Client: My target is prophage pi2 protein 38 from Lactobacillales, and my binder is a nanobody. What is the site like?

Target sequence: MNISELRETLGTLDIPVRYRAFNVGEVPGLPYLLYYTTDNQGTLKADNHNYAKVYNLTLELYSEEKDLELEEKLEALLDMNNIEYDTFESYLDTESMYEVAYDITI

Starting nanobody: QVQLQESGGGLVQPGGSLRLSCAASGRLSDIYGMSWFRQAPGKEREFVATALWSGDEKFYADSVQGRFTVSRDNAKNTVYLQMNSLKPEDTAVYYCAIKLRESSYSVQTYWGQGTQVTVSS

The two are predicted to dock like this:
């Protein structure tokens, strides 16, 4: 799966999705999702296959209240595409919202 | 601390049906997802089906859509996979997986031991 396919898949959540940041003055109401690459990779997977490009990404899900149903939907989309993930949750006091970060490799 | 027991696998002819069960026991606070995966010989483990815990939505892999039905019984902490119209390509070890949020920092996945499903004439 490439980044363009990932963006299309994330779009099925029916919430705003953007790479890294929304444009100034265009930040949507909660919830929304950001994604971005976390390092530059042209890395080979060495397990007896041809060259494959690997992307390390972070997905950041933002919501006003804890939204377990939305989190389950995102995780189900990752599962459906056989993407493993690690999560980290924060509450952003100054913004009064939850952030759930997903570290993935595609 | 969490234990999963799959059952219901076996040998069946093409076109047949099986119903798998997965019962969870142990420390089950904060369960928020139960899913089915499968692994055929020489293949990577792949997603089969999930039932969302909080919203009753269900998702299926394209290869099983319309043939398999996932359901759950929250009182028994059990998830079921009804498999109809089975094909030889469905032959695999089927694993139950549950997701627990053990802290605000991580989601942990626990796997069962697997149950063999063999579709063969």
């Amino acid at each position: 799966m490439n980044i363009s396919e990932l963006r299309e898949t994330l779009g099925t959540l029916d919430i705003p999705v953007r790479y890294r940041a929304f444009n100034v003055g265009e930040v949507p109401g909660l919830p929304y999702l950001l994604y971005y690459t976390t390092d530059n990779q042209g890395t080979l997977k060495a397990d007896n296959h041809n060259y494959a490009k690997v992307y390390n990404l972070t997905l950041e899900l933002y919501s006003e209240e804890k939204d377990l149903e939305l989190e389950e939907k995102l995780e189900a989309l990752l599962d459906m595409n056989n993407i493993e993930y690690d999560t980290f949750e924060s509450y952003l006091d100054t913004e009064s919202m939850y952030e759930v970060a997903y570290d993935i490799t595609i | 601390q969490v234990q999963l027991q799959e059952s219901g696998g076996g040998l069946v002819q093409p076109g047949g049906s099986l119903r798998l069960s997965c019962a969870a026991s142990g420390r089950l606070s904060d369960i928020y997802g139960m899913s089915w995966f499968r692994q055929a010989p020489g293949k990577e483990r792949e997603f089969v089906a999930t039932a969302l815990w909080s919203g009753d939505e269900k998702f299926y892999a394209d290869s099983v859509q319309g043939r398999f039905t996932v359901s759950r019984d929250n009182a028994k902490n059990t998830v079921y996979l009804q498999m109809n119209s089975l094909k030889p390509e469905d032959t695999a070890v089927y694993y139950c997986a549950i997701k627990l949020r053990e802290s605000s920092y991580s989601v942990q996945t626990y796997w069962g031991q697997g149950t063999q499903v063999t579709v063969s004439s």

Consultant: It is an acidic helix face, from target Leu68 to Met80, followed by a loop and a strand reaching Glu89. All structures and binding outcomes here are computed, not measured. Each mutant is compared with the best design so far, the reference.

Client: In binder CDR1, Tyr32 rests against target Glu72 and Glu75, hydrogen bonding to the latter, while Gly33 has no lasting contact. CDR2 Ser54 hydrogen bonds to Glu72. Is binding impaired by Tyr32Trp/Gly33Asp/Ser54His?

Consultant: Yes, severely, in the prediction. No reliable binding pose emerges, so there are no new contacts to interpret, and no single mutation can be blamed.

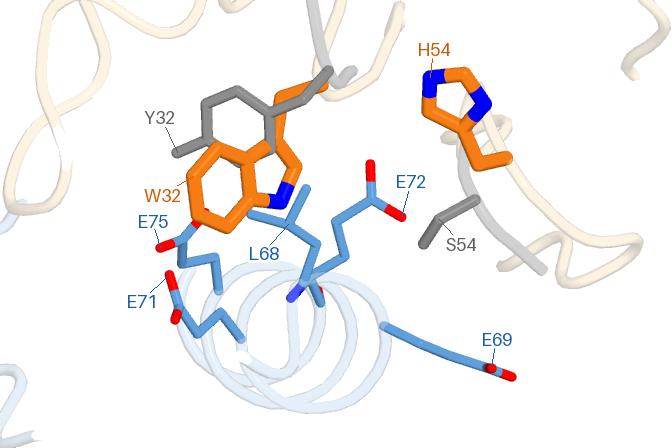
Tyr32Trp/Ser54His is overlaid on the reference pose near target Glu72 and Glu75, with old side chains gray, new ones orange and target residues blue. Here and below, any dashes link polar atoms that lie close in one sampled model; the description keeps to bonds found in a majority of the models.

Client: Does Gly33Ser alone, at that noncontacting glycine, improve recognition of the target?

Consultant: No, predicted recognition worsens sharply, and the nanobody has no convincing placement. The loop may need glycine's flexibility or small size.

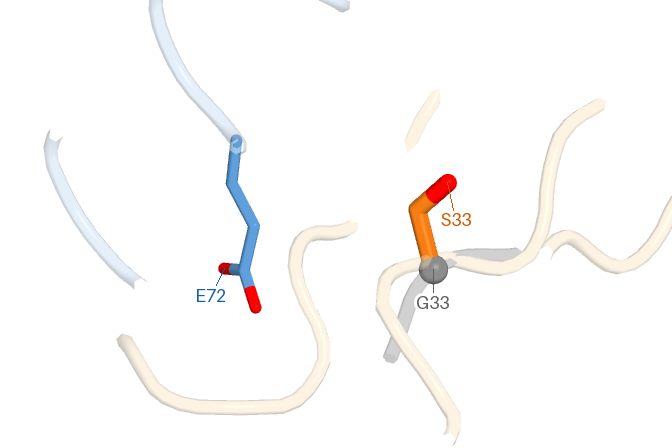
Gly33Ser is shown beside target Glu72.

Client: CDR2 Glu57 pairs with target Lys73 but lies near like-charged Glu69. In CDR3, Lys99 bonds to target Asp79 and Tyr85, and Val107 meets target Thr87 through packing and a backbone hydrogen bond. Is Glu57Gln/Lys99Gly/Val107Tyr predicted to be the better binder?

Consultant: No, predicted far worse, with no dependable pose. Removing Lys99's salt bridge to Asp79 is a plausible cause, though the other mutations may contribute.

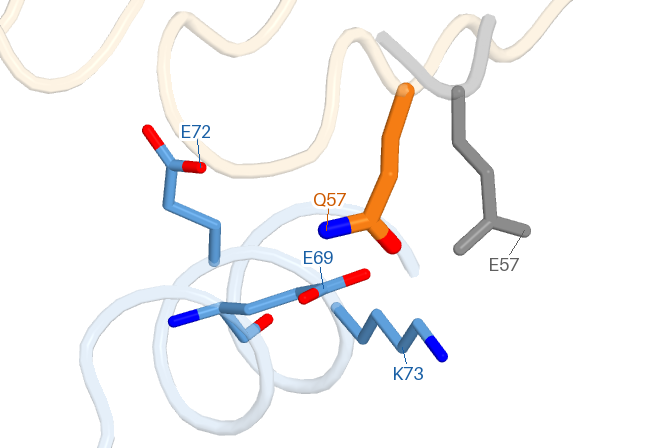
Glu57Gln is overlaid on the reference pose near target Glu69, Glu72 and Lys73.

Client: In CDR3, Tyr105 lies against target Phe88, and Ser106 grazes target Thr87. Is binding impaired by Tyr105Phe/Ser106Gly?

Consultant: Not at all; predicted binding is enhanced, and this becomes the reference. Both new residues only brush Thr87, but binder Val107 gains packing against target Tyr85. The loop may settle differently, though neither mutation can take sole credit.

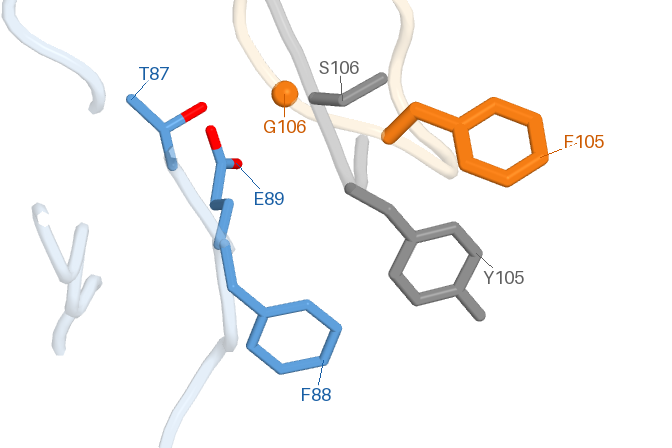
Tyr105Phe/Ser106Gly is shown with target Thr87, Phe88 and Glu89.

Client: Binder Ser54 touches target Glu69 besides bonding to Glu72, and CDR2 Phe59 covers target Ala76 and Met80. Does Ser54Arg/Phe59Val improve recognition?

Consultant: No, modelled recognition worsens. Arg54 contacts target Leu68 and Glu69 and trades serine's hydrogen bonds for a Glu72 salt bridge. Val59 reaches only Met80, and binder Glu57 loses target Lys73. The new charge pair apparently cannot repay those losses.

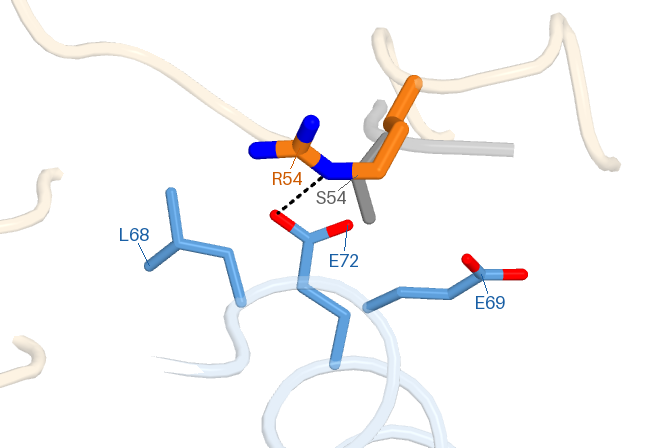
Ser54Arg is shown with target Leu68, Glu69 and Glu72.

Client: Binder Phe105 only brushes target Thr87. Is the Phe105Lys mutant predicted to be the better binder?

Consultant: Yes, predicted better, so it is the new reference. Lys105 also just grazes Thr87. Binder Arg101 leaves target Leu68 and gains a Glu89 salt bridge, while binder Lys99 swaps its hydrogen bond to target Tyr85 for packing. Positive charge probably suits this acidic surface better than a largely unused ring.

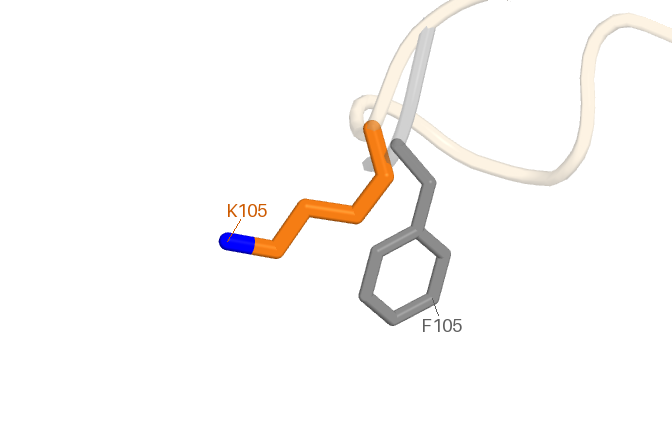
Phe105Lys is shown with no target residue close enough to draw.

Client: That lysine contacts little, while CDR2 Trp53 leans on target Leu68 and makes a backbone hydrogen bond to Glu72. Is binding impaired by Trp53Asn/Lys105Gln?

Consultant: Yes, predicted binding is impaired. Asn53 keeps the backbone bond without the Leu68 contact, and Gln105 has no persistent partner. Losing the positive charge may matter, but the two effects cannot be separated.

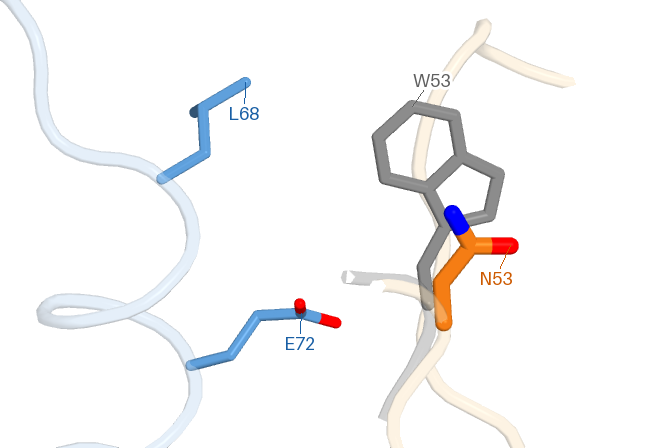
Trp53Asn is shown with target Leu68 and Glu72.

Client: Binder Tyr32 now lies across target Leu68, Glu72 and Glu75, still hydrogen bonding to Glu75. Does Tyr32Val improve recognition?

Consultant: No, computed recognition is much worse, with no trustworthy pose. A short, branched side chain probably cannot cover the stretch of helix that tyrosine spans.

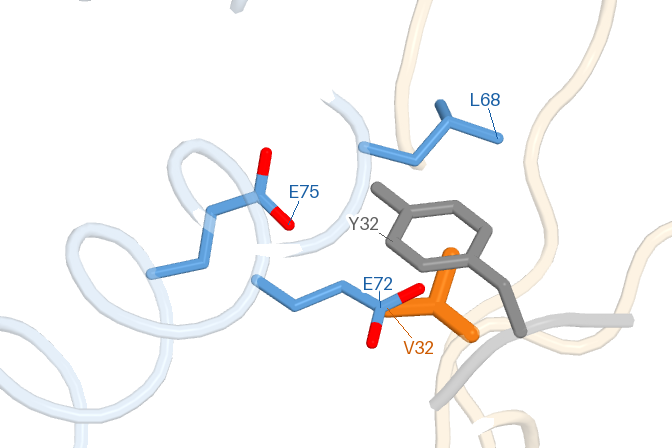
Tyr32Val is shown with target Leu68, Glu72 and Glu75.

Client: Binder Ser54 holds target Glu72 through both backbone and hydroxyl. Is Ser54Gln predicted to bind better?

Consultant: No, predicted worse. Gln54 touches target Leu68, Glu69 and Glu72 and keeps the backbone bond, but the side-chain bond disappears. As with arginine, extra reach seems a poor substitute for a small, well-placed hydroxyl.

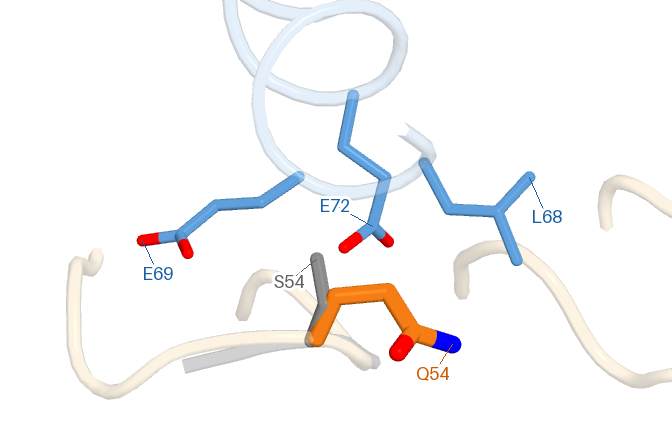
Ser54Gln is shown with target Leu68, Glu69 and Glu72.

Client: Is binding impaired by Phe59Thr, which replaces the binder ring over target Ala76 and Met80?

Consultant: Yes, the predicted loss is large, and the pose becomes uncertain. Together with the valine mutant, this suggests that the hydrophobic patch needs a large nonpolar partner.

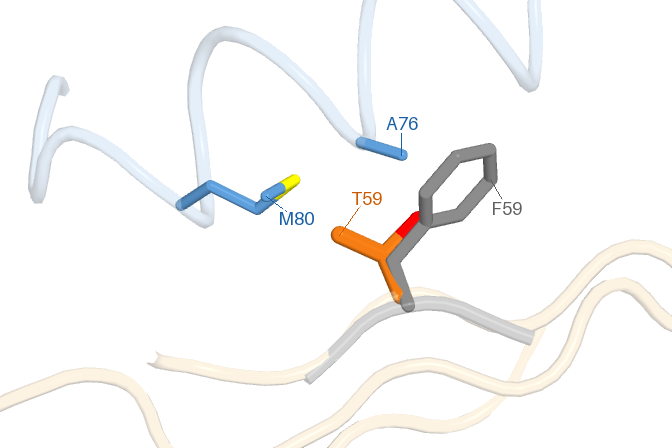
Phe59Thr is overlaid on the reference pose near target Ala76 and Met80.

Client: Binder Tyr32 packs along the helix and bonds to target Glu75, while binder Gly106 skims target Thr87. Does Tyr32Phe/Gly106Arg improve recognition?

Consultant: No, predicted recognition worsens. Phe32 scarcely reaches target Glu72, and Arg106 only skims Thr87. Binder Arg101 shifts from target Glu89 to Glu75 and Leu68, and binder Lys105 gains a backbone bond with Glu89. Tyrosine's hydroxyl may help seat its ring, although Arg106 could share the blame.

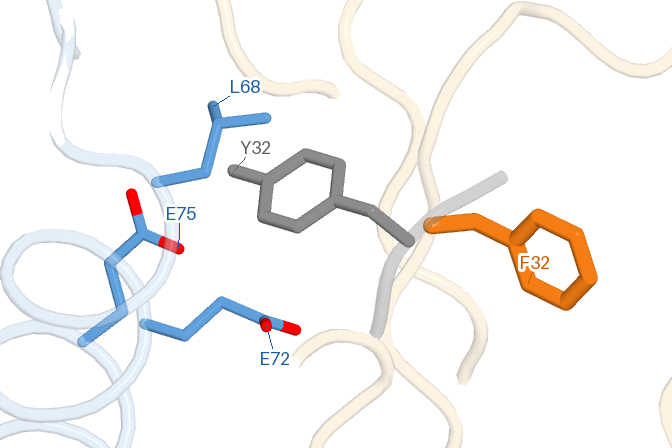
Tyr32Phe is shown with target Leu68, Glu72 and Glu75.

Client: CDR3 Arg101 forms salt bridges with target Glu71 and Glu89 but sits near positive Lys66. Is Arg101Phe predicted to be the better binder?

Consultant: No, predicted far worse, without a credible pose. A neutral ring cannot pair with glutamates, which likely matters more than relieving repulsion from Lys66.

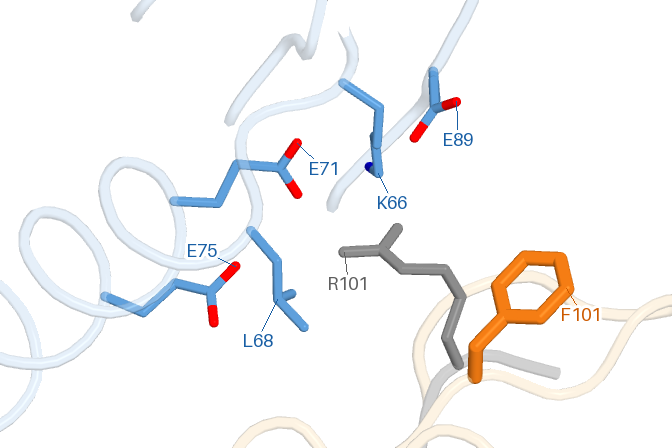
Arg101Phe is overlaid on the reference pose near target Lys66, Glu71 and Glu89.

Client: CDR2 Leu52 rests on target Glu72. Is binding impaired by Leu52Tyr?

Consultant: Yes, modelled binding is greatly impaired. Tyr52 still rests there and adds a hydrogen bond to Glu72's backbone, but binder Trp53 and Ser54 lose their own backbone bonds to that glutamate. Binder Tyr32 also loses target Leu68. Despite some contacts gained in CDR3, the larger ring probably hurts by displacing CDR2.

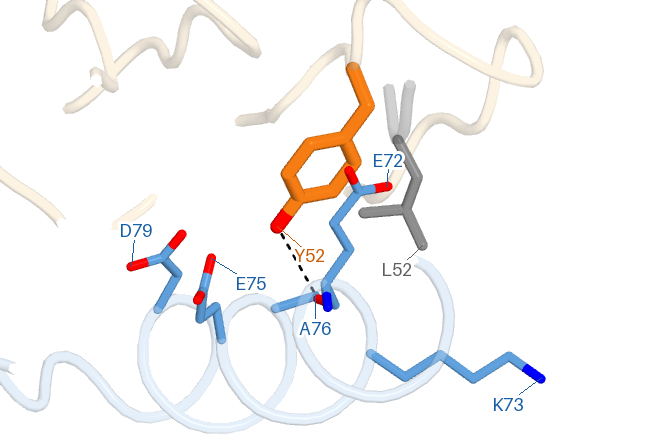
Leu52Tyr is shown with target Glu72, Glu75 and Ala76.

Client: Binder Trp53 has its ring against target Leu68 and its backbone bonded to Glu72. Does Trp53Arg improve recognition?

Consultant: Yes, predicted recognition improves, making this the reference. Arg53 keeps only the backbone bond. Binder Gly33 gains a backbone bond to Glu72, binder Leu52 reaches target Ala76, and binder Lys99 regains its hydrogen bond to target Tyr85, though Arg101 loses target Glu89. Arg53 forms no salt bridge, so longer-range attraction or better loop seating may be responsible.

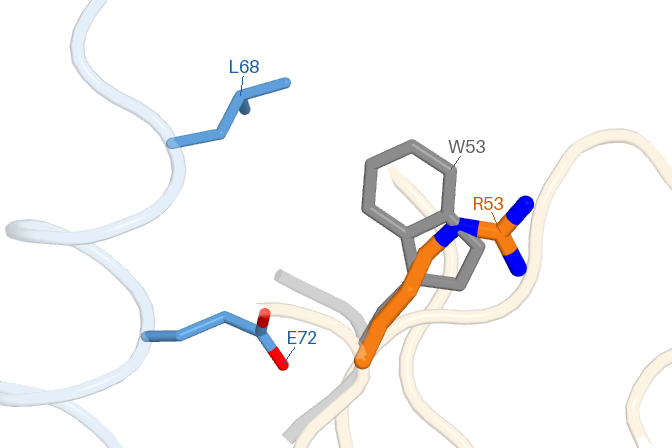
Trp53Arg is shown with target Leu68 and Glu72.

Client: In this reference, binder Tyr32 contacts target Leu68 and Glu72 without the Glu75 bond. Is Tyr32Leu predicted to bind better?

Consultant: No, predicted far worse. Leu32 keeps both partners, while binder Leu52 loses target Ala76 and binder Arg101 loses packing against Leu68. These modest changes do not fully explain the drop; tyrosine may also support neighboring loops.

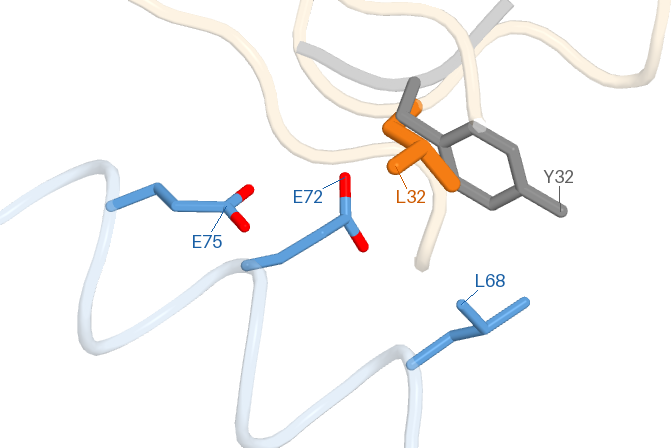
Tyr32Leu is shown with target Leu68, Glu72 and Glu75.

Client: Binder Tyr32 and Leu52 both touch target Glu72, and also Leu68 and Ala76 respectively. Is binding impaired by Tyr32Arg/Leu52Tyr?

Consultant: Yes, heavily, by prediction, and no clear pose remains. Leu52Tyr is already harmful alone in an earlier reference, and positive charge at position 32 does not rescue it.

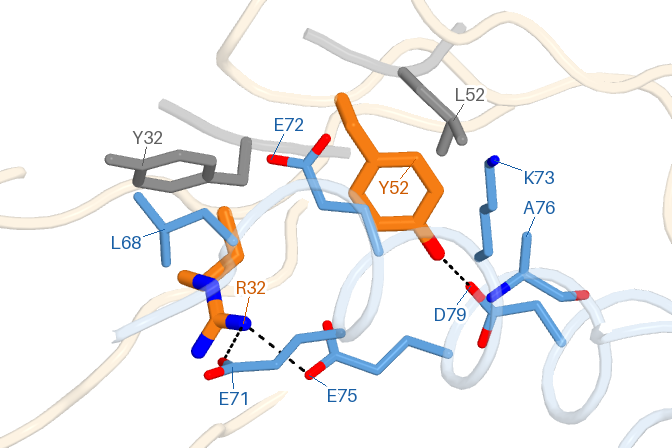
Tyr32Arg/Leu52Tyr is shown with target Leu68, Glu72, Glu75 and Ala76.

Client: CDR2 Lys58 has no stable contact. Binder Arg101 now touches target Leu68 and pairs with Glu71 and Glu75, still near Lys66. Binder Val107 lies against target Glu75, Tyr85 and Thr87. Does Lys58Arg/Arg101Lys/Val107Thr improve recognition?

Consultant: Yes, computed recognition improves, and all three enter the reference. Arg58 remains unengaged. Lys101 keeps the packing and salt bridges without the close approach to Lys66. Thr107 gives up packing against Thr87, keeps its backbone bond there, and adds a hydrogen bond to Glu75. Reduced repulsion and the new hydroxyl could both help, but neither is isolated.

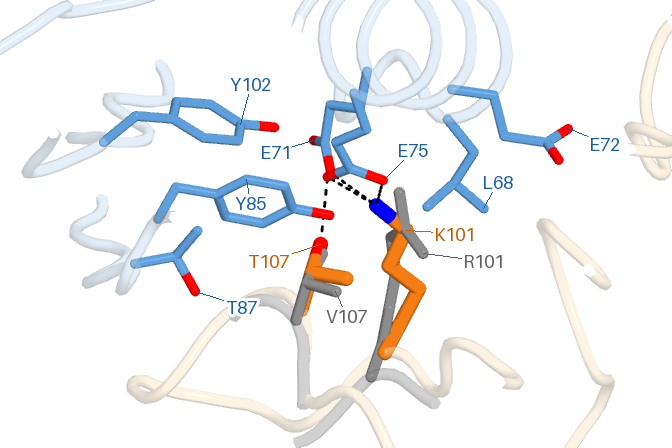
Arg101Lys/Val107Thr is shown with target Glu71, Glu75, Tyr85 and Thr87.

Client: Binder Gly33 bonds through its backbone to target Glu72, and binder Thr107 engages target Glu75, Tyr85 and Thr87. Is Gly33Arg/Thr107Ser predicted to be the better binder?

Consultant: No, predicted far worse, even though Arg33 forms salt bridges with target Glu75 and Asp79 and a hydrogen bond to Tyr85. Ser107 retains only the Glu75 bond, and binder Ser104 and Lys105 lose backbone bonds to target Glu89 and Thr87 respectively. Arginine's bulk or the missing threonine methyl may loosen CDR3 from the strand.

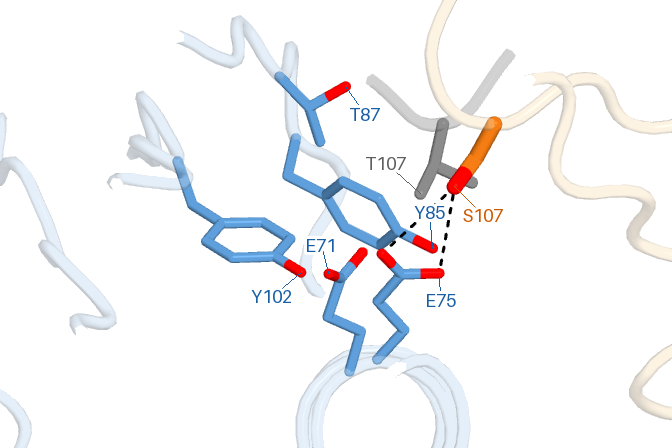
Thr107Ser is shown with target Glu75, Tyr85 and Thr87.

Client: Which design is best overall?

Consultant: The one carrying Trp53Arg/Lys58Arg/Arg101Lys/Tyr105Lys/Ser106Gly/Val107Thr. It has a confidently modelled interface and is predicted to bind far better than the start.

Final nanobody: QVQLQESGGGLVQPGGSLRLSCAASGRLSDIYGMSWFRQAPGKEREFVATALRSGDERFYADSVQGRFTVSRDNAKNTVYLQMNSLKPEDTAVYYCAIKLKESSKGTQTYWGQGTQVTVSS

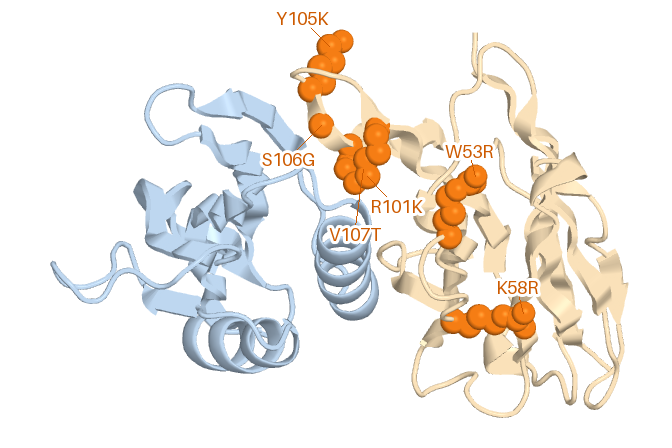
The final complex shows the target in pale blue and the binder in pale orange, with side chains that differ from the start as orange spheres.

Client: What does this target want from a binder?

Consultant: The predictions favor surrounding target Glu72 with binder Tyr32, Gly33, Leu52, the backbone of residue 53 and the small hydroxyl of Ser54. Target Ala76 and Met80 suit a large hydrophobic side chain, binder Phe59. Framework Phe37 and Phe47 add packing around target Asp79, and framework Arg45 pairs with target Glu84, though no mutant tests these.

In CDR3, they favor positive residues at 99 and 101 facing target Asp79, Glu71 and Glu75, threonine at 107 for packing and hydrogen bonding, and backbone bonds along the target strand. Positive charge is also favored at binder 53 and 105, even without direct salt bridges.

They argue against replacing binder Tyr32, enlarging positions 33, 52 or 54, shrinking 59, or neutralizing 101. Even on this acidic surface, a new salt bridge is not expected to help when it costs existing hydrogen bonds and packing.